# Reading a minibinder's interface with an ASCH domain

The binder covers a surface of strands and loops, where exposed aromatic and aliphatic side chains lie among charged groups and backbone available for hydrogen bonding. The target is an ASCH domain-containing protein from Mesorhizobium, and the binder is a helical, 94-residue miniprotein. All structures and binding outcomes here are computed, and none is measured.

Target: MKGSPRNMTTPSSADSPPAISIQQPWAELILQGKKSIEVRSWNPTYRGPVWLHTGLKVNEELDEQFGLSGLYRGGFVGRFELANIIRFDVDRWSMWRSRHLVEGPMIGELYGWMIREPIRMRPIPSKGKLGLFHPEPEVQHLLDSSVD

Starting binder: GLSFYEFLRKYRDDLLEIYRLMKAGDEDGLIAAVKRLYEKHPEDVVNYLRFIAKDSDVFDADDEEYVINQFAEFFKFEFGNLTEEEFKAILDPR

Each variant is made from the best design so far, called the parent, and compared with it. Edits always refer to binder residues.

## The helices and the loop between them

Q: What would you expect from I52L/Q70F/F77M/N81D?

A: Expect much weaker binding. In the parent, Ile52 and Gln70 meet target Leu130, Phe77 rests against a patch including target Pro18, Leu132 and His134, and Asn81 touches target Thr9. The variant has no reliable pose, so the responsible edit is unclear. The parent stays.

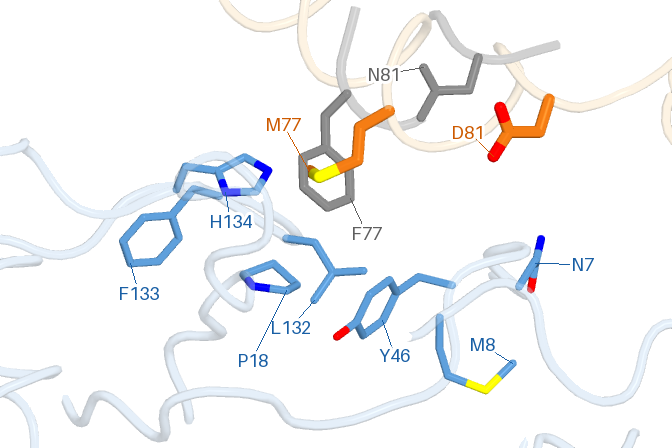
F77M and N81D near target Pro18, Leu132 and His134, with old side chains gray, new ones orange and target residues blue. Throughout, dashed lines are the polar contacts of just the one model drawn; the description keeps to bonds found in a majority of the models.

Q: How is binding affected by F4Y/K88E?

A: Positively, the prediction says. Tyr4 in helix 1 packs against target Trp42 as phenylalanine does, keeping the ring and adding a hydroxyl. Position 88 makes no lasting target contact with either charge. The contacts do not explain the gain, but both edits carry forward.

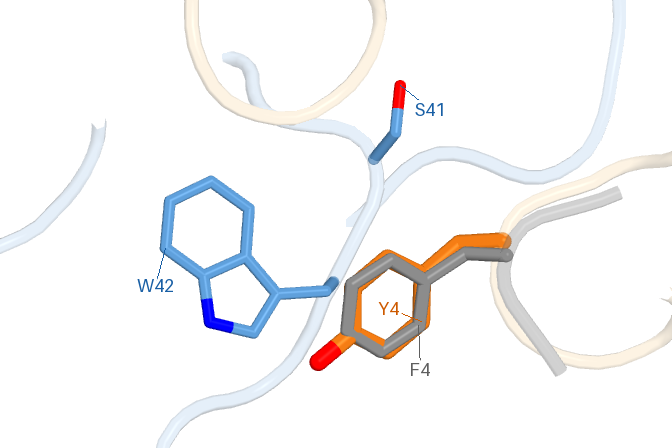
F4Y beside target Ser41 and Trp42.

Q: What's the verdict on D57E/E78K?

A: Unfavourable, with far weaker predicted binding. The parent's loop residue Asp57 hydrogen-bonds to the backbone of target Leu56 and Lys57, and its Glu78 to that of target Thr45. Lengthening one acid and reversing the other's charge may spoil these bonds, though no dependable pose emerges. Neither edit is kept.

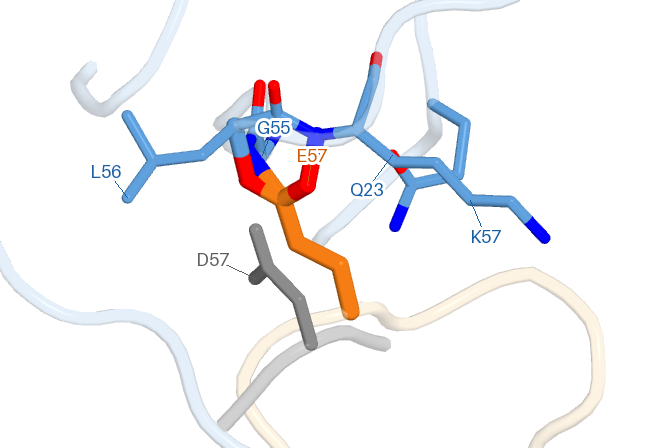
D57E near target Gly55, Leu56 and Lys57.

Q: How does I52L/K54E change affinity?

A: It probably lowers it sharply. The parent's Lys54 forms a salt bridge with target Glu38 and a hydrogen bond to the Val39 backbone. Glu54 gives up both, bonding to target Arg40 and Ser41 instead, while Leu52 keeps target Trp42 but trades Leu130 for Gly131. The new bonds apparently cannot offset the losses, and the parent stays.

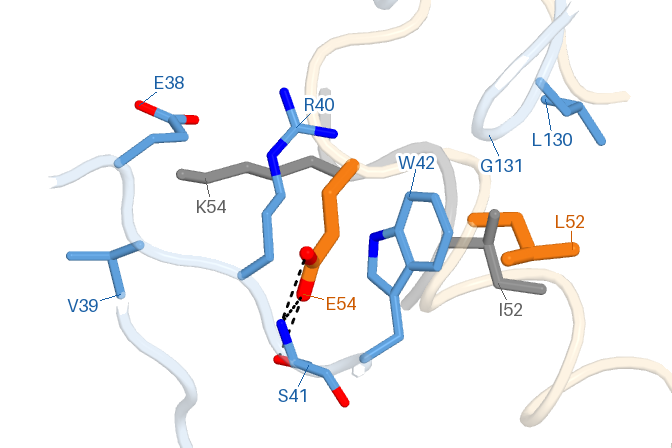
K54E and I52L with target Glu38 through Trp42, Leu130 and Gly131.

## Around the target's Trp42 and Ser41

Q: Does Y4A/F74K give the target a stronger partner?

A: No, a much weaker one is predicted, with no convincing pose. The parent's Tyr4 and Phe74 both pack against target Trp42, and Phe74 also meets target Leu130. Removing one ring and swapping the other for a charge plausibly strips away this nonpolar cover. Both edits are dropped.

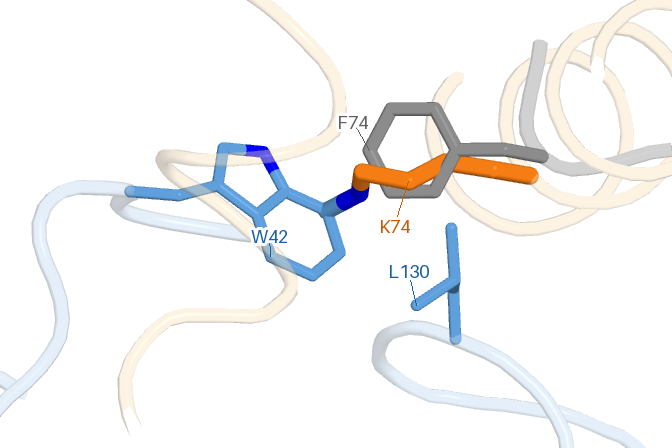
F74K beside target Trp42 and Leu130.

Q: What would you expect from D28E/F51Q?

A: Expect stronger binding. Phe51 in helix 3 lies against target Ser41, which Gln51 only grazes, and position 28 has no stable target contact. Elsewhere, binder Glu73 gains packing with target Lys129, and binder Phe77 with target Tyr46. Glutamine may suit this polar spot better, though its contribution is not isolated. This variant becomes the parent.

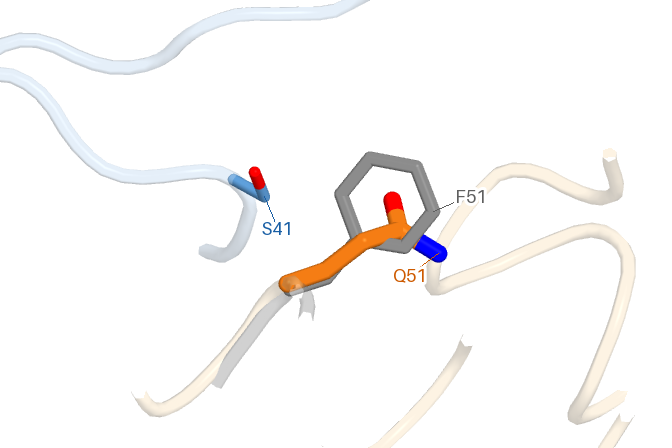
F51Q next to target Ser41.

## The central loop and its neighbours

Q: How is binding affected by I18M/Y48Q/S56T/F59I?

A: Positively, according to the prediction. In the binder's loop, Ser56 touches target Gln23, whereas Thr56, with its extra methyl, also reaches Ser21 and Ile22. Ile59 preserves phenylalanine's contact with target Leu130, while positions 18 and 48 make no steady contact.

New hydrogen bonds link binder Ser3, Gln51 and Asp55 to target Glu109, Ser41 and Trp26 respectively, although some packing is lost. A better-seated loop could explain the gain. All four edits carry forward.

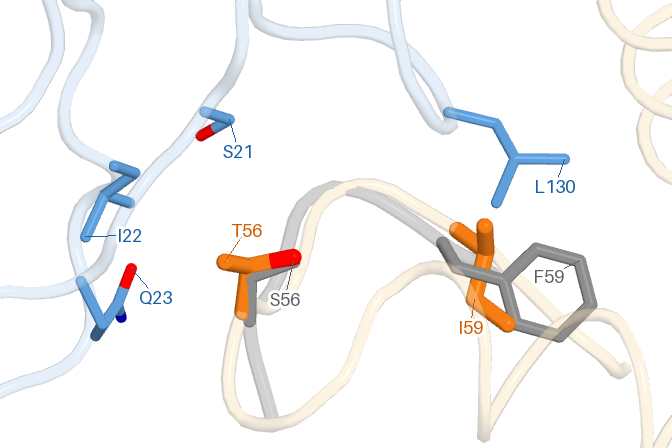
S56T and F59I with target Ser21, Ile22, Gln23 and Leu130.

Q: What's the verdict on Y5L/L49M?

A: Neutral, with predicted binding about unchanged. The parent's Tyr5 packs against target Tyr111 and hydrogen-bonds to the Asn43 backbone; Leu5 lacks that bond and only brushes Tyr111. Met49 covers target Leu130 much as leucine does. Tyrosine's contacts seem dispensable in this combination, but the parent stays.

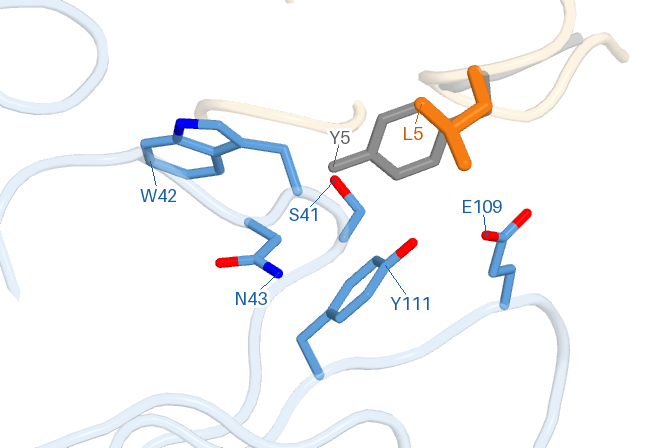
Y5L near target Asn43, Glu109 and Tyr111.

Q: How does Y5S/D55Y change affinity?

A: It probably lowers it greatly. Ser5 exchanges tyrosine's contacts for hydrogen bonds to target Glu109. Tyr55 still touches target Gln23 but loses aspartate's bond to Trp26. The binder shifts, and its Lys54 parts from target Glu38 and Val39. The bulky ring may unseat the loop, though serine could contribute. Neither edit is kept.

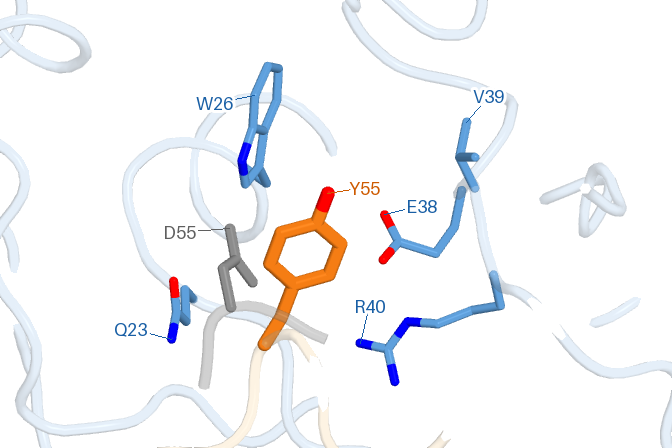
D55Y with target Gln23, Trp26 and Glu38 through Arg40.

Q: Does L49I/A53F give the target a stronger partner?

A: No, a far weaker one in the prediction. Ile49 retains contact with target Leu130, and Phe53 presses on it where alanine hardly reaches. However, binder Ile59 loses that same leucine, and binder Asp55 loses its bond to target Trp26. Added bulk perhaps crowds out the loop. The parent stays.

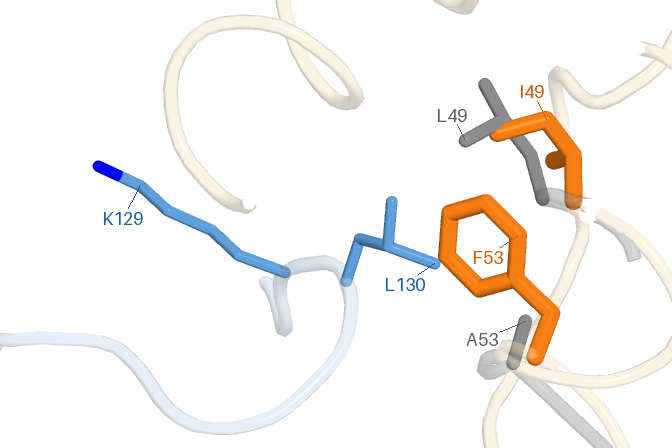
A53F and L49I beside target Lys129 and Leu130.

## Helix 4 and the adjoining contacts

Q: What would you expect from F77I/L82T?

A: Expect much weaker binding. The parent's Phe77 spans target Pro18, Tyr46, Leu132 and His134; Ile77 loses the first two and picks up Phe133. Thr82 meets target Thr45 more closely than leucine, but the binder's bonds to target Ser41 and Trp26 disappear. Isoleucine may be too short to bridge the patch. Both edits are dropped.

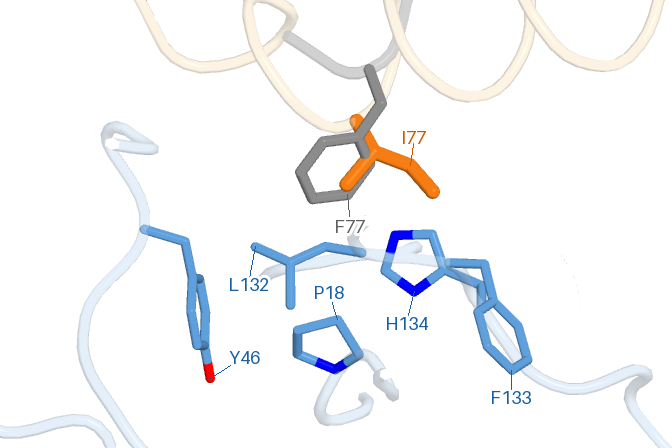
F77I among target Pro18, Tyr46, Leu132, Phe133 and His134.

Q: How is binding affected by Q51D/I52L?

A: Very negatively, the prediction says. Asp51 lacks the backbone hydrogen bond that Gln51 makes to target Ser41. Leu52 keeps isoleucine's partners, target Trp42 and Leu130, yet binder Asp55 loses target Trp26 and binder Phe74 loses target Gly131. Altered branching or the added charge may disturb the fit. The parent stays.

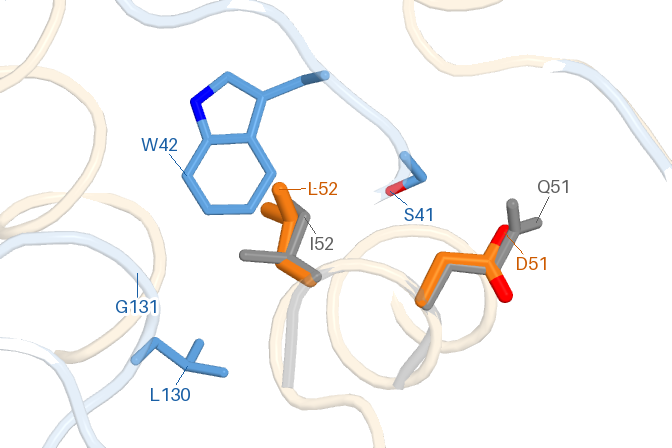
I52L and Q51D near target Ser41, Trp42, Leu130 and Gly131.

Q: What's the verdict on D57E/E78W?

A: Unfavourable, with far weaker predicted binding and no trustworthy pose. The parent's Asp57 touches target Lys57, while its Glu78 hydrogen-bonds to target Trp42 and packs against Pro44. Tryptophan cannot accept that bond as a carboxylate does, but D57E, shared with an earlier weakened variant, could equally be responsible. Neither is kept.

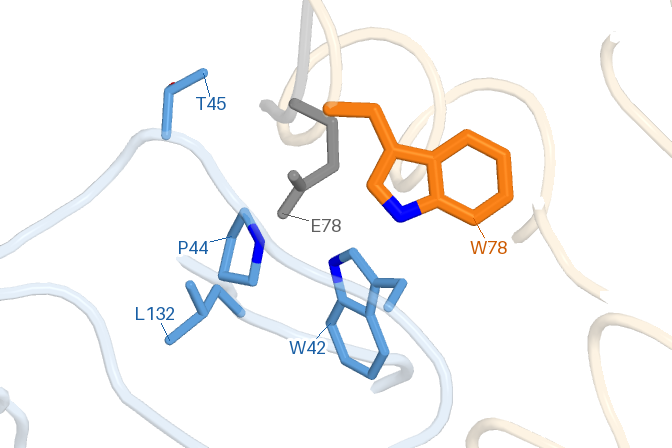
E78W, overlaid on the parent's pose, near target Trp42, Pro44 and Thr45.

Q: How does K54M/F74M/F77L/L82D change affinity?

A: It probably lowers it steeply. Methionine cannot reproduce binder Lys54's salt bridge to target Glu38. Helix 4 also loses the rings facing target Trp42 and Leu132, and Asp82 adds charge near target Thr45. Without a reliable pose, these possible costs remain inferences. The parent stays.

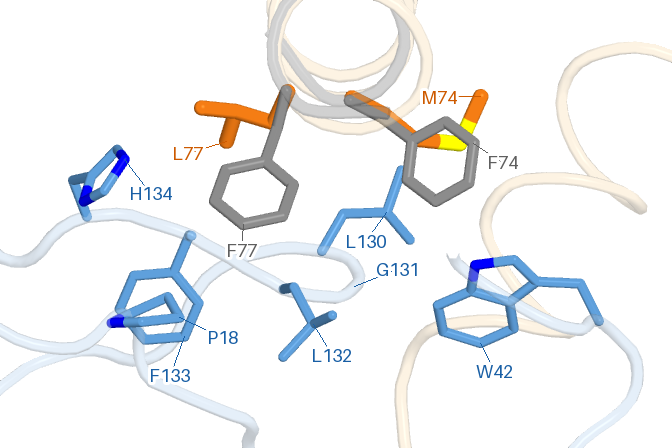
F77L and F74M, overlaid on the parent's pose, near target Pro18, Trp42, Leu130 and Leu132.

Q: Does A53P/T56S/Q70N/E78D give the target a stronger partner?

A: No, a much weaker one is predicted, with no settled pose. The parent's Gln70 bonds to the backbone of target Leu130 and its Glu78 to target Trp42, so shorter replacements may fall out of reach. Ser56 sheds the methyl near target Ser21 and Ile22, and Pro53 could distort helix 3. None is kept.

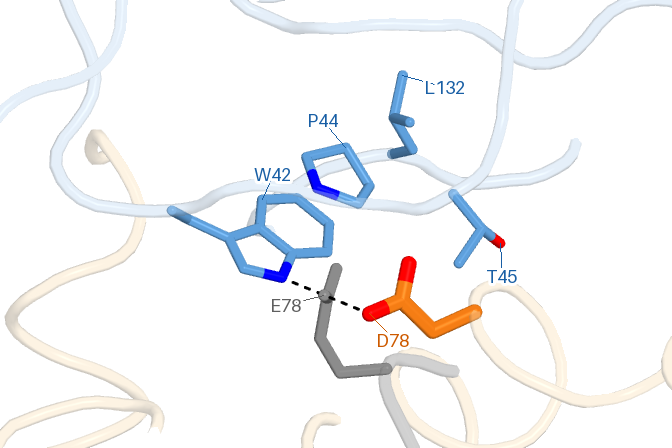
E78D near target Trp42, Pro44 and Thr45.

## What this target wants

The best design carries F4Y/I18M/D28E/Y48Q/F51Q/S56T/F59I/K88E. It is predicted to bind far better than the starting binder, with a confidently modelled interface.

Final binder: GLSYYEFLRKYRDDLLEMYRLMKAGDEEGLIAAVKRLYEKHPEDVVNQLRQIAKDTDVIDADDEEYVINQFAEFFKFEFGNLTEEEFEAILDPR

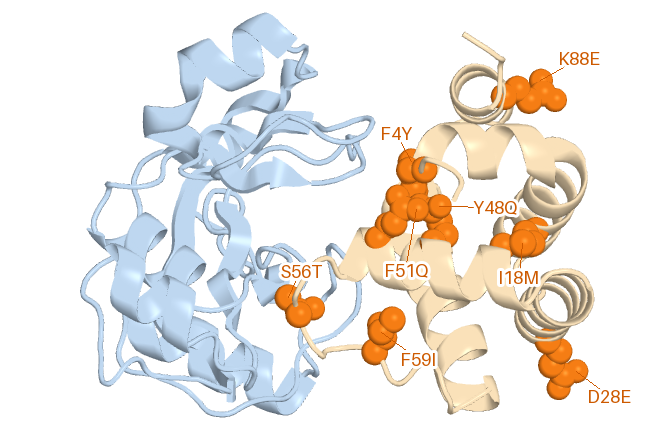
The final complex, with the target pale blue, the binder pale orange and side chains that differ from the start as orange spheres.

The predictions favour nonpolar cover over target Trp42 and Leu130, supplied by aromatic rings at binder positions 4 and 74, isoleucine at 52 and 59, and leucine or methionine at 49. Binder Phe77 provides a broad ring between target Pro18, Tyr46, Leu132 and His134.

Around this core, they favour well-matched polar groups: binder Lys54 for target Glu38, Asp55 for Trp26, Thr56 along Ser21 through Gln23, and Gln51 beside Ser41. Binder Gln70 and Glu78 have the length to hydrogen-bond to target Leu130 and Trp42. Position 5 appears more forgiving.

The predictions disfavour removing the core rings or Lys54's charge, adding bulk at binder positions 53 or 55, and replacing Glu78. Even the conservative I52L and D57E occur only in much weaker variants. Because every variant combines edits, these preferences are inferences about individual positions.